The target is a PadR family transcriptional regulator from Eubacteriales, possibly a single domain of it.

Target sequence: MPKQALESLTESMFYLLMALTQGERCGTEITAFAAEITAGRVKIGPATLYTLLGKFEKEGLIAETSVLGCKRYYQITPAGRAAYTAECTRLQLCLQNAAAAAQGAFAPAALPGKELDAHDQSTLHPPLAAHPLPTV

The starting design, a 92-residue minibinder: GEEMEKFFKKLYKEAKKYAKELRKEGIKVRVNGDVFPIEDAVAIVIKFKKGKKKDMLVFEIYEEDQPDGFKGLDVDKVMKKIKKRMKKELKQ

Predicted complex (target, then binder):
Amino acid sequence: MPKQALESLTESMFYLLMALTQGERCGTEITAFAAEITAGRVKIGPATLYTLLGKFEKEGLIAETSVLGCKRYYQITPAGRAAYTAECTRLQLCLQNAAAAAQGAFAPAALPGKELDAHDQSTLHPPLAAHPLPTV
Amino acid sequence: GEEMEKFFKKLYKEAKKYAKELRKEGIKVRVNGDVFPIEDAVAIVIKFKKGKKKDMLVFEIYEEDQPDGFKGLDVDKVMKKIKKRMKKELKQ
Repeated sequence: MPKQALESLTESMFYLLMALTQGERCGTEITAFAAEITAGRVKIGPATLYTLLGKFEKEGLIAETSVLGCKRYYQITPAGRAAYTAECTRLQLCLQNAAAAAQGAFAPAALPGKELDAHDQSTLHPPLAAHPLPTV
Repeated sequence: GEEMEKFFKKLYKEAKKYAKELRKEGIKVRVNGDVFPIEDAVAIVIKFKKGKKKDMLVFEIYEEDQPDGFKGLDVDKVMKKIKKRMKKELKQ
């Protein structure tokens, strides 16, 4: 199943590009980087690795720089760096939005007090009967 | 380890020989691969083009999937699987 790299990066795609921002790497060095920086959480198998390398090369996000024996070395291109930076920005905005939501941004209006008073007995915080929440 | 690298070198050599046979049949073929120490695996990658058909096959061999790891693994048996898979793809 093809992945939509430019709309949303999987973690494997993200760490593949991240590895190449540090310099040229061959495939096994990319998988090693992903495992090391995530303390083993992200493991890129060989099939996934080579599929992504082929996809990203076709899309112009990476370019082969050299071949040494059986190994191919790659560098990130300006387009690849832009895709990586865009994903970093997206993730930062997600965290900012989560923080805003935790502070009550766009919280739903309080339920009418007549019905809310009758049904609030099981909440883990004081019920907010019949009127808007006290926060701005 | 040493057995994984020895197996890979032999497999890669045989895969390159097979690629030469395919090129004699007019198929554009590239072979690469590597040893993956963290995954305890080797991989052979065959990219090919026959007419308008262009594809890439990855053949992963994990140590944990082998009864005796790479020590008892026969290169010719693995190459037979690779050739069978390639013949199937080239028939399409």

The target's site combines helical residues, including Thr28, Pro46, Ala47 and Tyr50, with a loop and strand carrying Cys70, Lys71 and Arg72. The binder meets it mainly with three strands, the first making backbone hydrogen bonds to target Thr28 and Cys70. All structures and outcomes here are computed, and none is an experimental measurement. Each mutant is built from and compared with the parent, the best design so far, and all mutations are in the binder.

The first mutant combines tyrosine 12 to isoleucine, arginine 30 to tyrosine, glycine 33 to isoleucine and tyrosine 62 to tryptophan, and is expected to be a far weaker binder. No reliable complex is predicted. In the parent, Tyr12 and Gly33 touch target Cys70, Arg30 forms a salt bridge with target Glu64, and Tyr62 grazes target Gly45 and Pro46. No single mutation can be blamed.

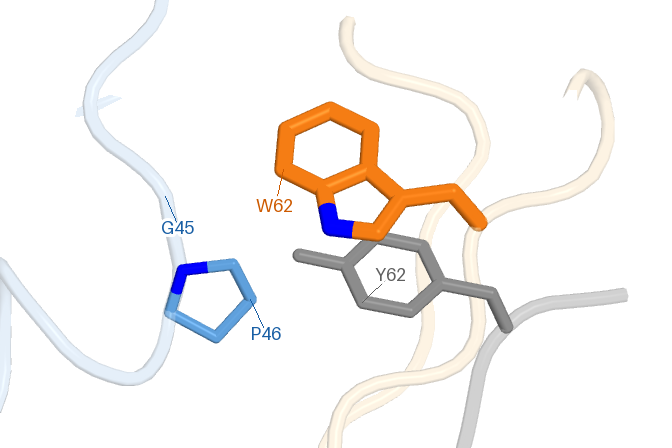
Tyrosine 62 to tryptophan, with the old side chain gray, the new one orange, and target Gly45 and Pro46 blue. Each close-up shows one of several predicted models, with close polar atoms joined by dashes; only those that persist from model to model count as bonds in the text.

Alanine 43 to isoleucine comes out behind in the prediction. The alanine, on the second strand, rests against target Pro46, and the mutant cannot be placed with confidence. There is probably too little room for a branched side chain.

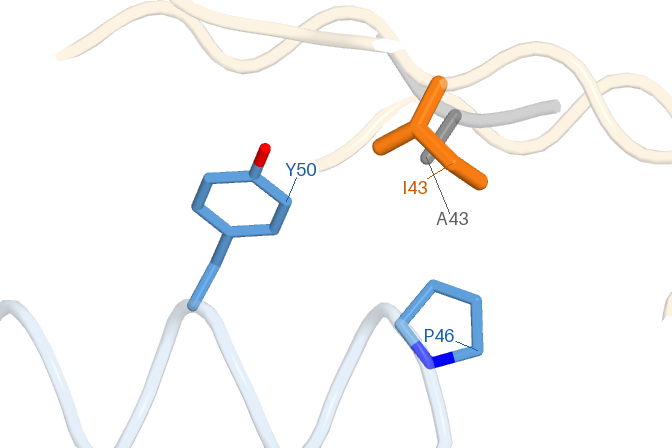
Alanine 43 to isoleucine, with target Pro46 and Tyr50.

Asparagine 32 to phenylalanine is expected to give a stronger binder. On the first strand, the asparagine lies against target Arg72 alone, while the phenylalanine also reaches target Tyr50. A broad aromatic ring plausibly suits both the tyrosine ring and the flat end of the arginine. This mutant becomes the parent.

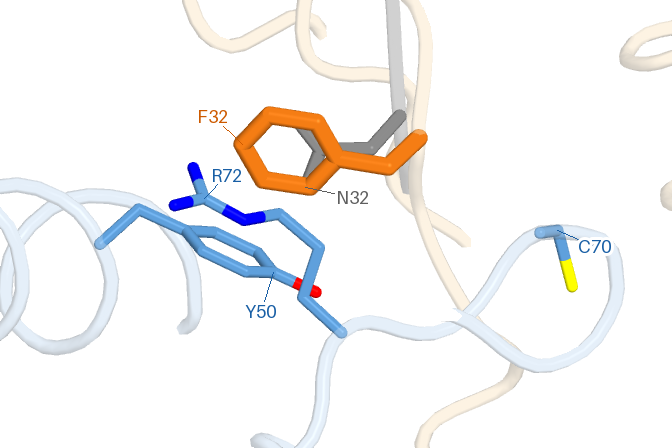
Asparagine 32 to phenylalanine, with target Tyr50, Cys70 and Arg72.

With glycine 33 to alanine, a weaker binder is expected. The backbone hydrogen bond to target Cys70 survives, and the new methyl touches that residue. Nearby contacts shift, however: binder Phe32 leaves target Tyr50 for Val67, Asp34 trades packing against target Lys71 for a hydrogen bond to Tyr50, and binder Val58 loses target Ala47. Even a methyl seems to disturb how the strand sits.

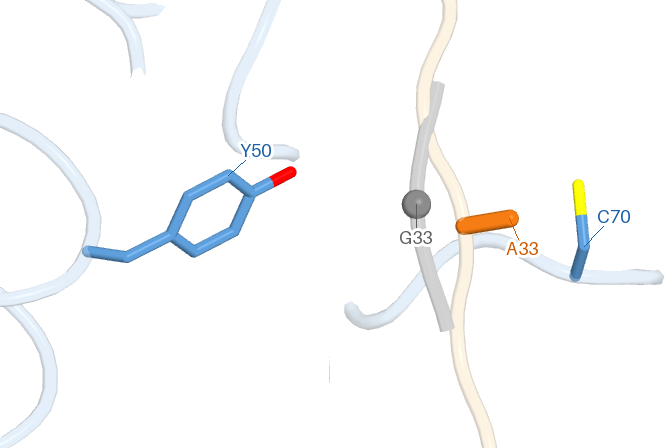
Glycine 33 to alanine, with target Tyr50 and Cys70.

Glutamate 2 to lysine comes out about level in the prediction. Neither side chain keeps contact with the target from this spot in the first helix, which may explain why reversing the charge matters little. The parent stays.

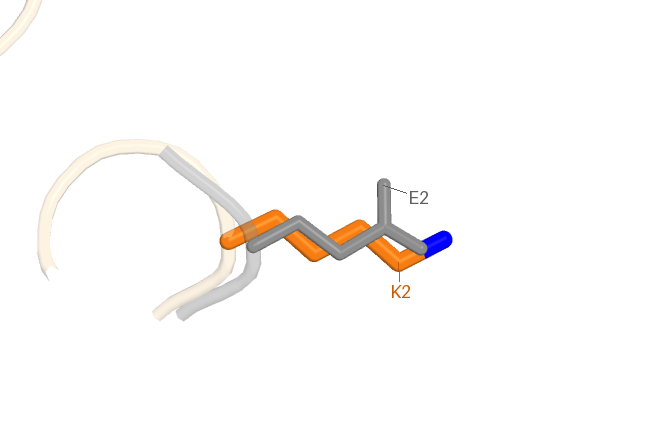
Glutamate 2 to lysine, with no target residue close enough to draw.

Together, phenylalanine 8 to tyrosine, arginine 30 to lysine, glycine 33 to arginine and aspartate 34 to threonine fall far behind in the prediction. No dependable pose emerges. Threonine cannot preserve Asp34's salt bridge to target Lys71, and arginine may crowd target Cys70, which binder Phe8 also touches in the parent. These effects cannot be separated.

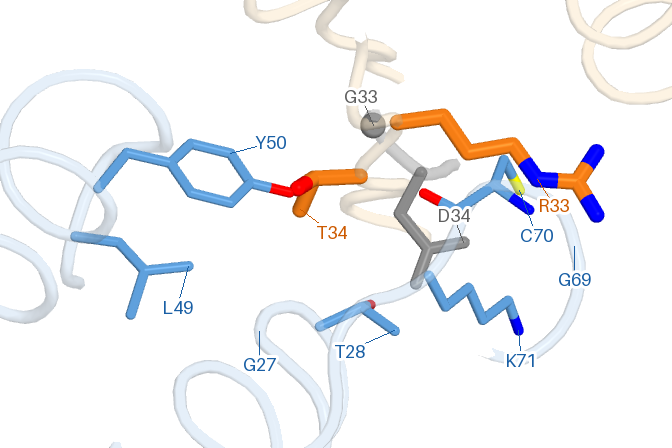
Aspartate 34 to threonine and glycine 33 to arginine, laid onto the parent's pose, with target Thr28, Cys70 and Lys71.

Phenylalanine 36 to arginine with glutamate 39 to histidine is expected to bind far more weakly, and its position on the target is uncertain. The parent's Phe36 nestles among target Thr28, Thr31, Pro46, Leu49 and Tyr50, whereas binder Glu39 only brushes the surface. Putting a charge in that largely nonpolar pocket is the likelier cause, though it is not tested alone.

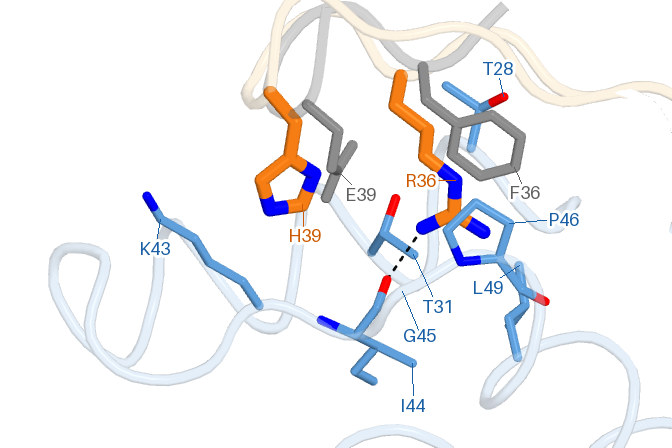
Phenylalanine 36 to arginine and glutamate 39 to histidine, with target Thr28, Thr31, Pro46 and Leu49.

The next mutant carries glutamate 39 to proline, lysine 47 to threonine, methionine 56 to lysine and valine 58 to isoleucine, and predicted binding is essentially unchanged. Pro39 meets target Pro46, Thr47 removes a positive charge near target Arg72, and Lys56 hydrogen bonds to the backbone of target Tyr50 in place of methionine's packing. Ile58 keeps valine's partners. Gains and losses may cancel, and none of these mutations is kept.

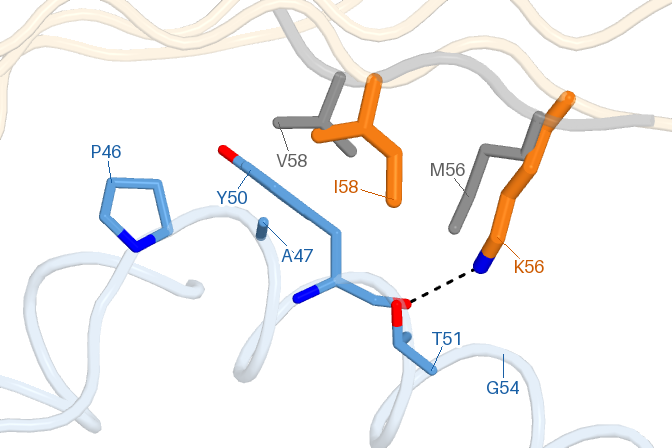
Valine 58 to isoleucine and methionine 56 to lysine, with target Ala47, Tyr50 and Thr51.

Arginine 30 to histidine plus phenylalanine 32 to leucine trails the parent in the prediction. His30 loses the salt bridge to target Glu64, and Leu32 keeps target Arg72 but no longer reaches Tyr50. Either loss could account for the decline.

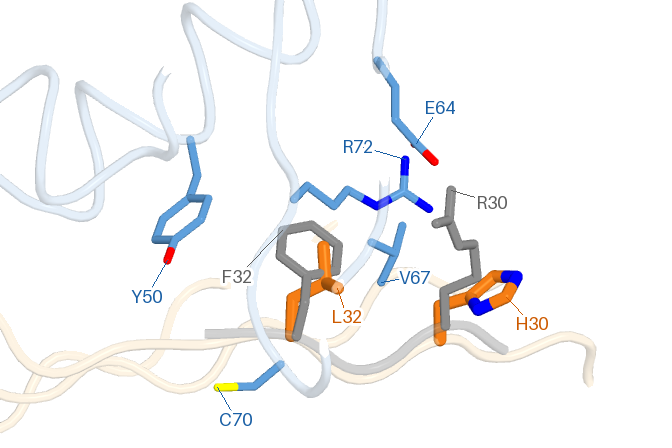
Phenylalanine 32 to leucine and arginine 30 to histidine, with target Tyr50, Glu64 and Arg72.

A far weaker binder is expected from glutamate 39 to aspartate with glutamate 60 to arginine. Position 39 remains marginal to the interface. On the third strand, Arg60 still touches target Ala47 but loses glutamate's hydrogen bond to that backbone and its contact with target Pro46. These target residues begin a helix, where exposed backbone amides generally favor negative charge, so the reversal is a plausible cause.

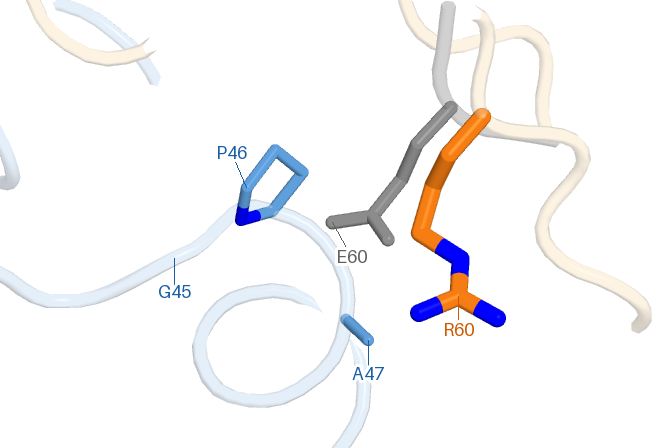
Glutamate 60 to arginine, with target Gly45, Pro46 and Ala47.

Glutamate 39 to asparagine with aspartate 40 to asparagine comes out far ahead in the prediction. Asn39 skims the target from Lys43 to Pro46, position 40 has no lasting contact before or after, and binder Ile38 gains contact with target Lys43. Removing two adjacent negative charges may help the binder's loop settle, but the contacts hardly explain so large a gain. Both mutations pass into the parent.

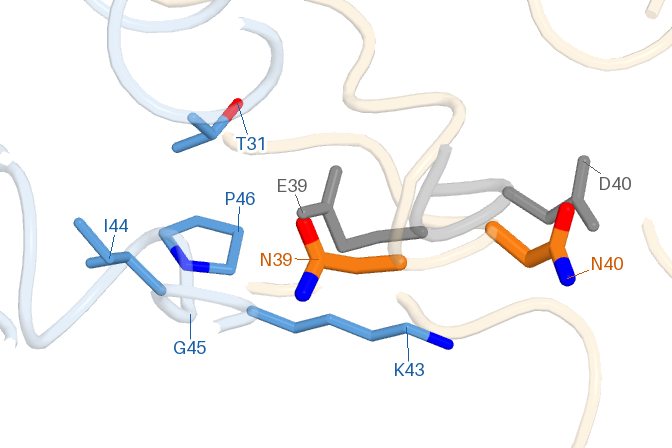
Glutamate 39 and aspartate 40 to asparagine, with target Lys43, Ile44, Gly45 and Pro46.

Combining phenylalanine 32 to valine, isoleucine 38 to aspartate, alanine 43 to tyrosine and valine 45 to isoleucine leaves the mutant far behind in the prediction, with no trustworthy pose. All four positions supply packing in the parent. Aspartate may fit poorly where Ile38 meets target Ala32, Ala35 and Lys43, and tyrosine adds bulk beside target Pro46, where isoleucine was already unfavorable.

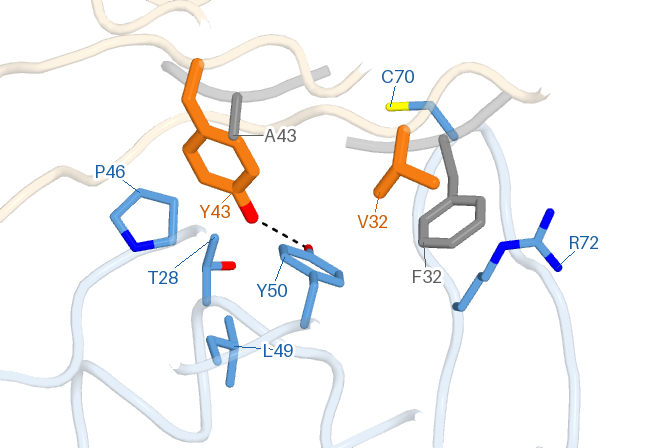
Alanine 43 to tyrosine and phenylalanine 32 to valine, with target Pro46, Tyr50 and Arg72.

Glycine 1 to serine, valine 42 to threonine, methionine 86 to isoleucine and lysine 87 to glutamate together make what is expected to be a stronger binder. None of these positions touches the target consistently, before or after. Elsewhere, binder Asn39 gains a hydrogen bond to the backbone of target Ile44, while binder Glu60 loses its packing against target Pro46. The benefit is presumably indirect and cannot be assigned to one mutation. All four are carried forward.

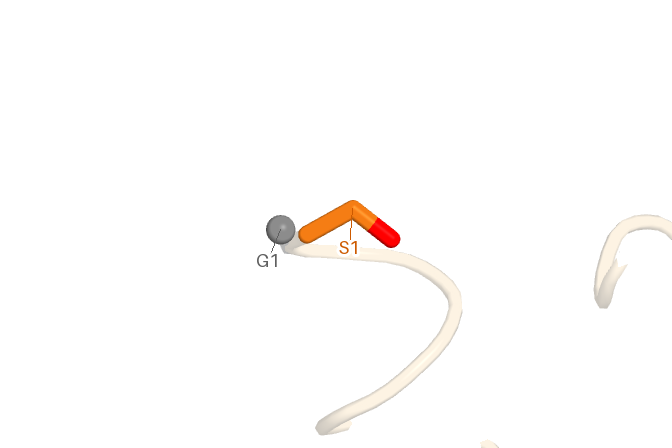
Glycine 1 to serine, with no target residue near enough to show.

Phenylalanine 32 to isoleucine paired with glutamate 60 to phenylalanine comes out far behind, and the predicted complex is unreliable. The pair removes both the ring spanning target Tyr50 and Arg72 and the carboxylate bonded to target Ala47. Either could matter.

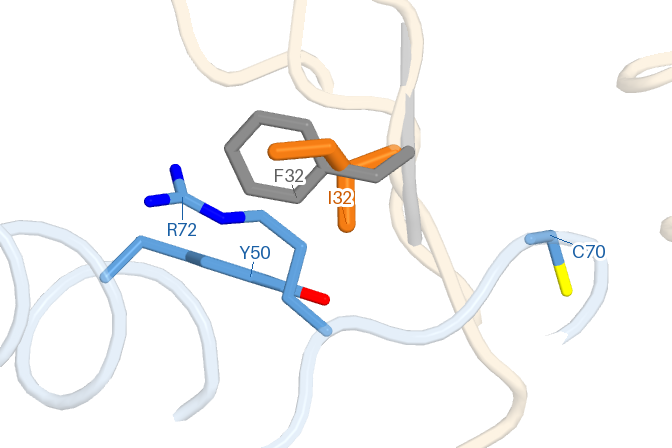
Phenylalanine 32 to isoleucine, with target Tyr50, Cys70 and Arg72.

Isoleucine 38 to tryptophan with valine 45 to phenylalanine is expected to be a much weaker binder. Trp38 exchanges target Lys43 for Glu36 and Gly40, and binder Phe45 reaches target Pro46 as well as Tyr50. Across the site, however, binder Tyr12 loses a hydrogen bond to the backbone of target Gly69, and binder Arg30 loses its salt bridge to target Glu64 and its packing against Arg72. The larger rings may tilt the binder away from these contacts.

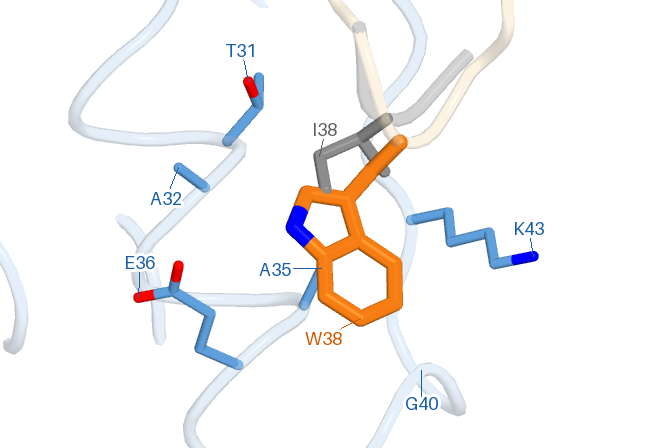
Isoleucine 38 to tryptophan, with target Ala32, Ala35, Glu36, Gly40 and Lys43.

Methionine 56 to leucine roughly ties with the parent in the prediction. The shorter side chain gives up contact with target Tyr50, suggesting that this third-strand contact contributes little. Methionine stays.

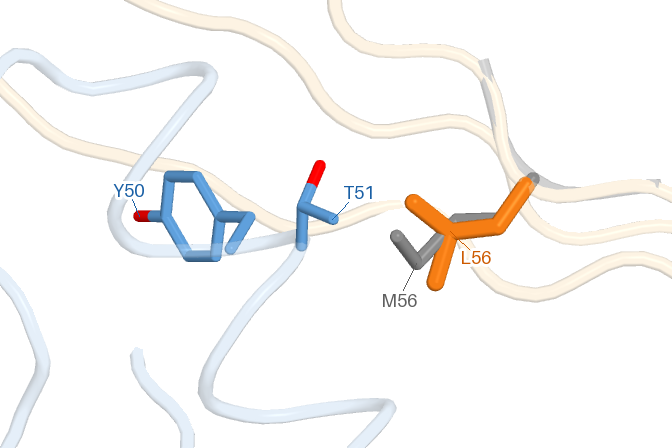
Methionine 56 to leucine, with target Tyr50 and Thr51.

The best design carries Ser1, Phe32, Asn39, Asn40, Thr42, Ile86 and Glu87. It has a confidently predicted interface and is expected to be a far stronger binder than the starting design.

Final sequence: SEEMEKFFKKLYKEAKKYAKELRKEGIKVRVFGDVFPINNATAIVIKFKKGKKKDMLVFEIYEEDQPDGFKGLDVDKVMKKIKKRIEKELKQ

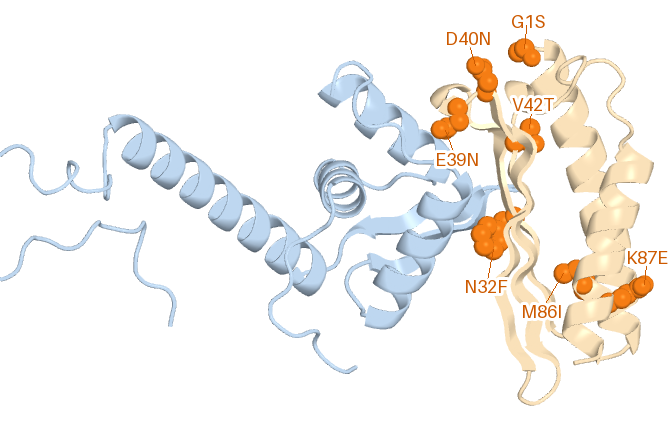
The final complex, with the target pale blue, the binder pale orange and side chains that differ from the start as orange spheres.

The predictions favor a binder whose first strand carries the interface, with an aromatic ring at 32 against target Tyr50 and Arg72, and glycine at 33 beside target Cys70. They also favor a small residue at 43 against target Pro46. Single mutations support these three preferences.

Combined mutations suggest keeping Phe36 in its pocket, Arg30 and Asp34 for salt bridges to target Glu64 and Lys71, and Glu60 for the backbone of target Ala47. They also point to moderately sized nonpolar residues at binder positions 38 and 45, and a pair of asparagines in place of the acids at 39 and 40. The predictions argue against added bulk at 33 and 43 and, less directly, against positive charge at 36 or 60 and large rings at 38 and 45, where new local contacts come with losses across the site.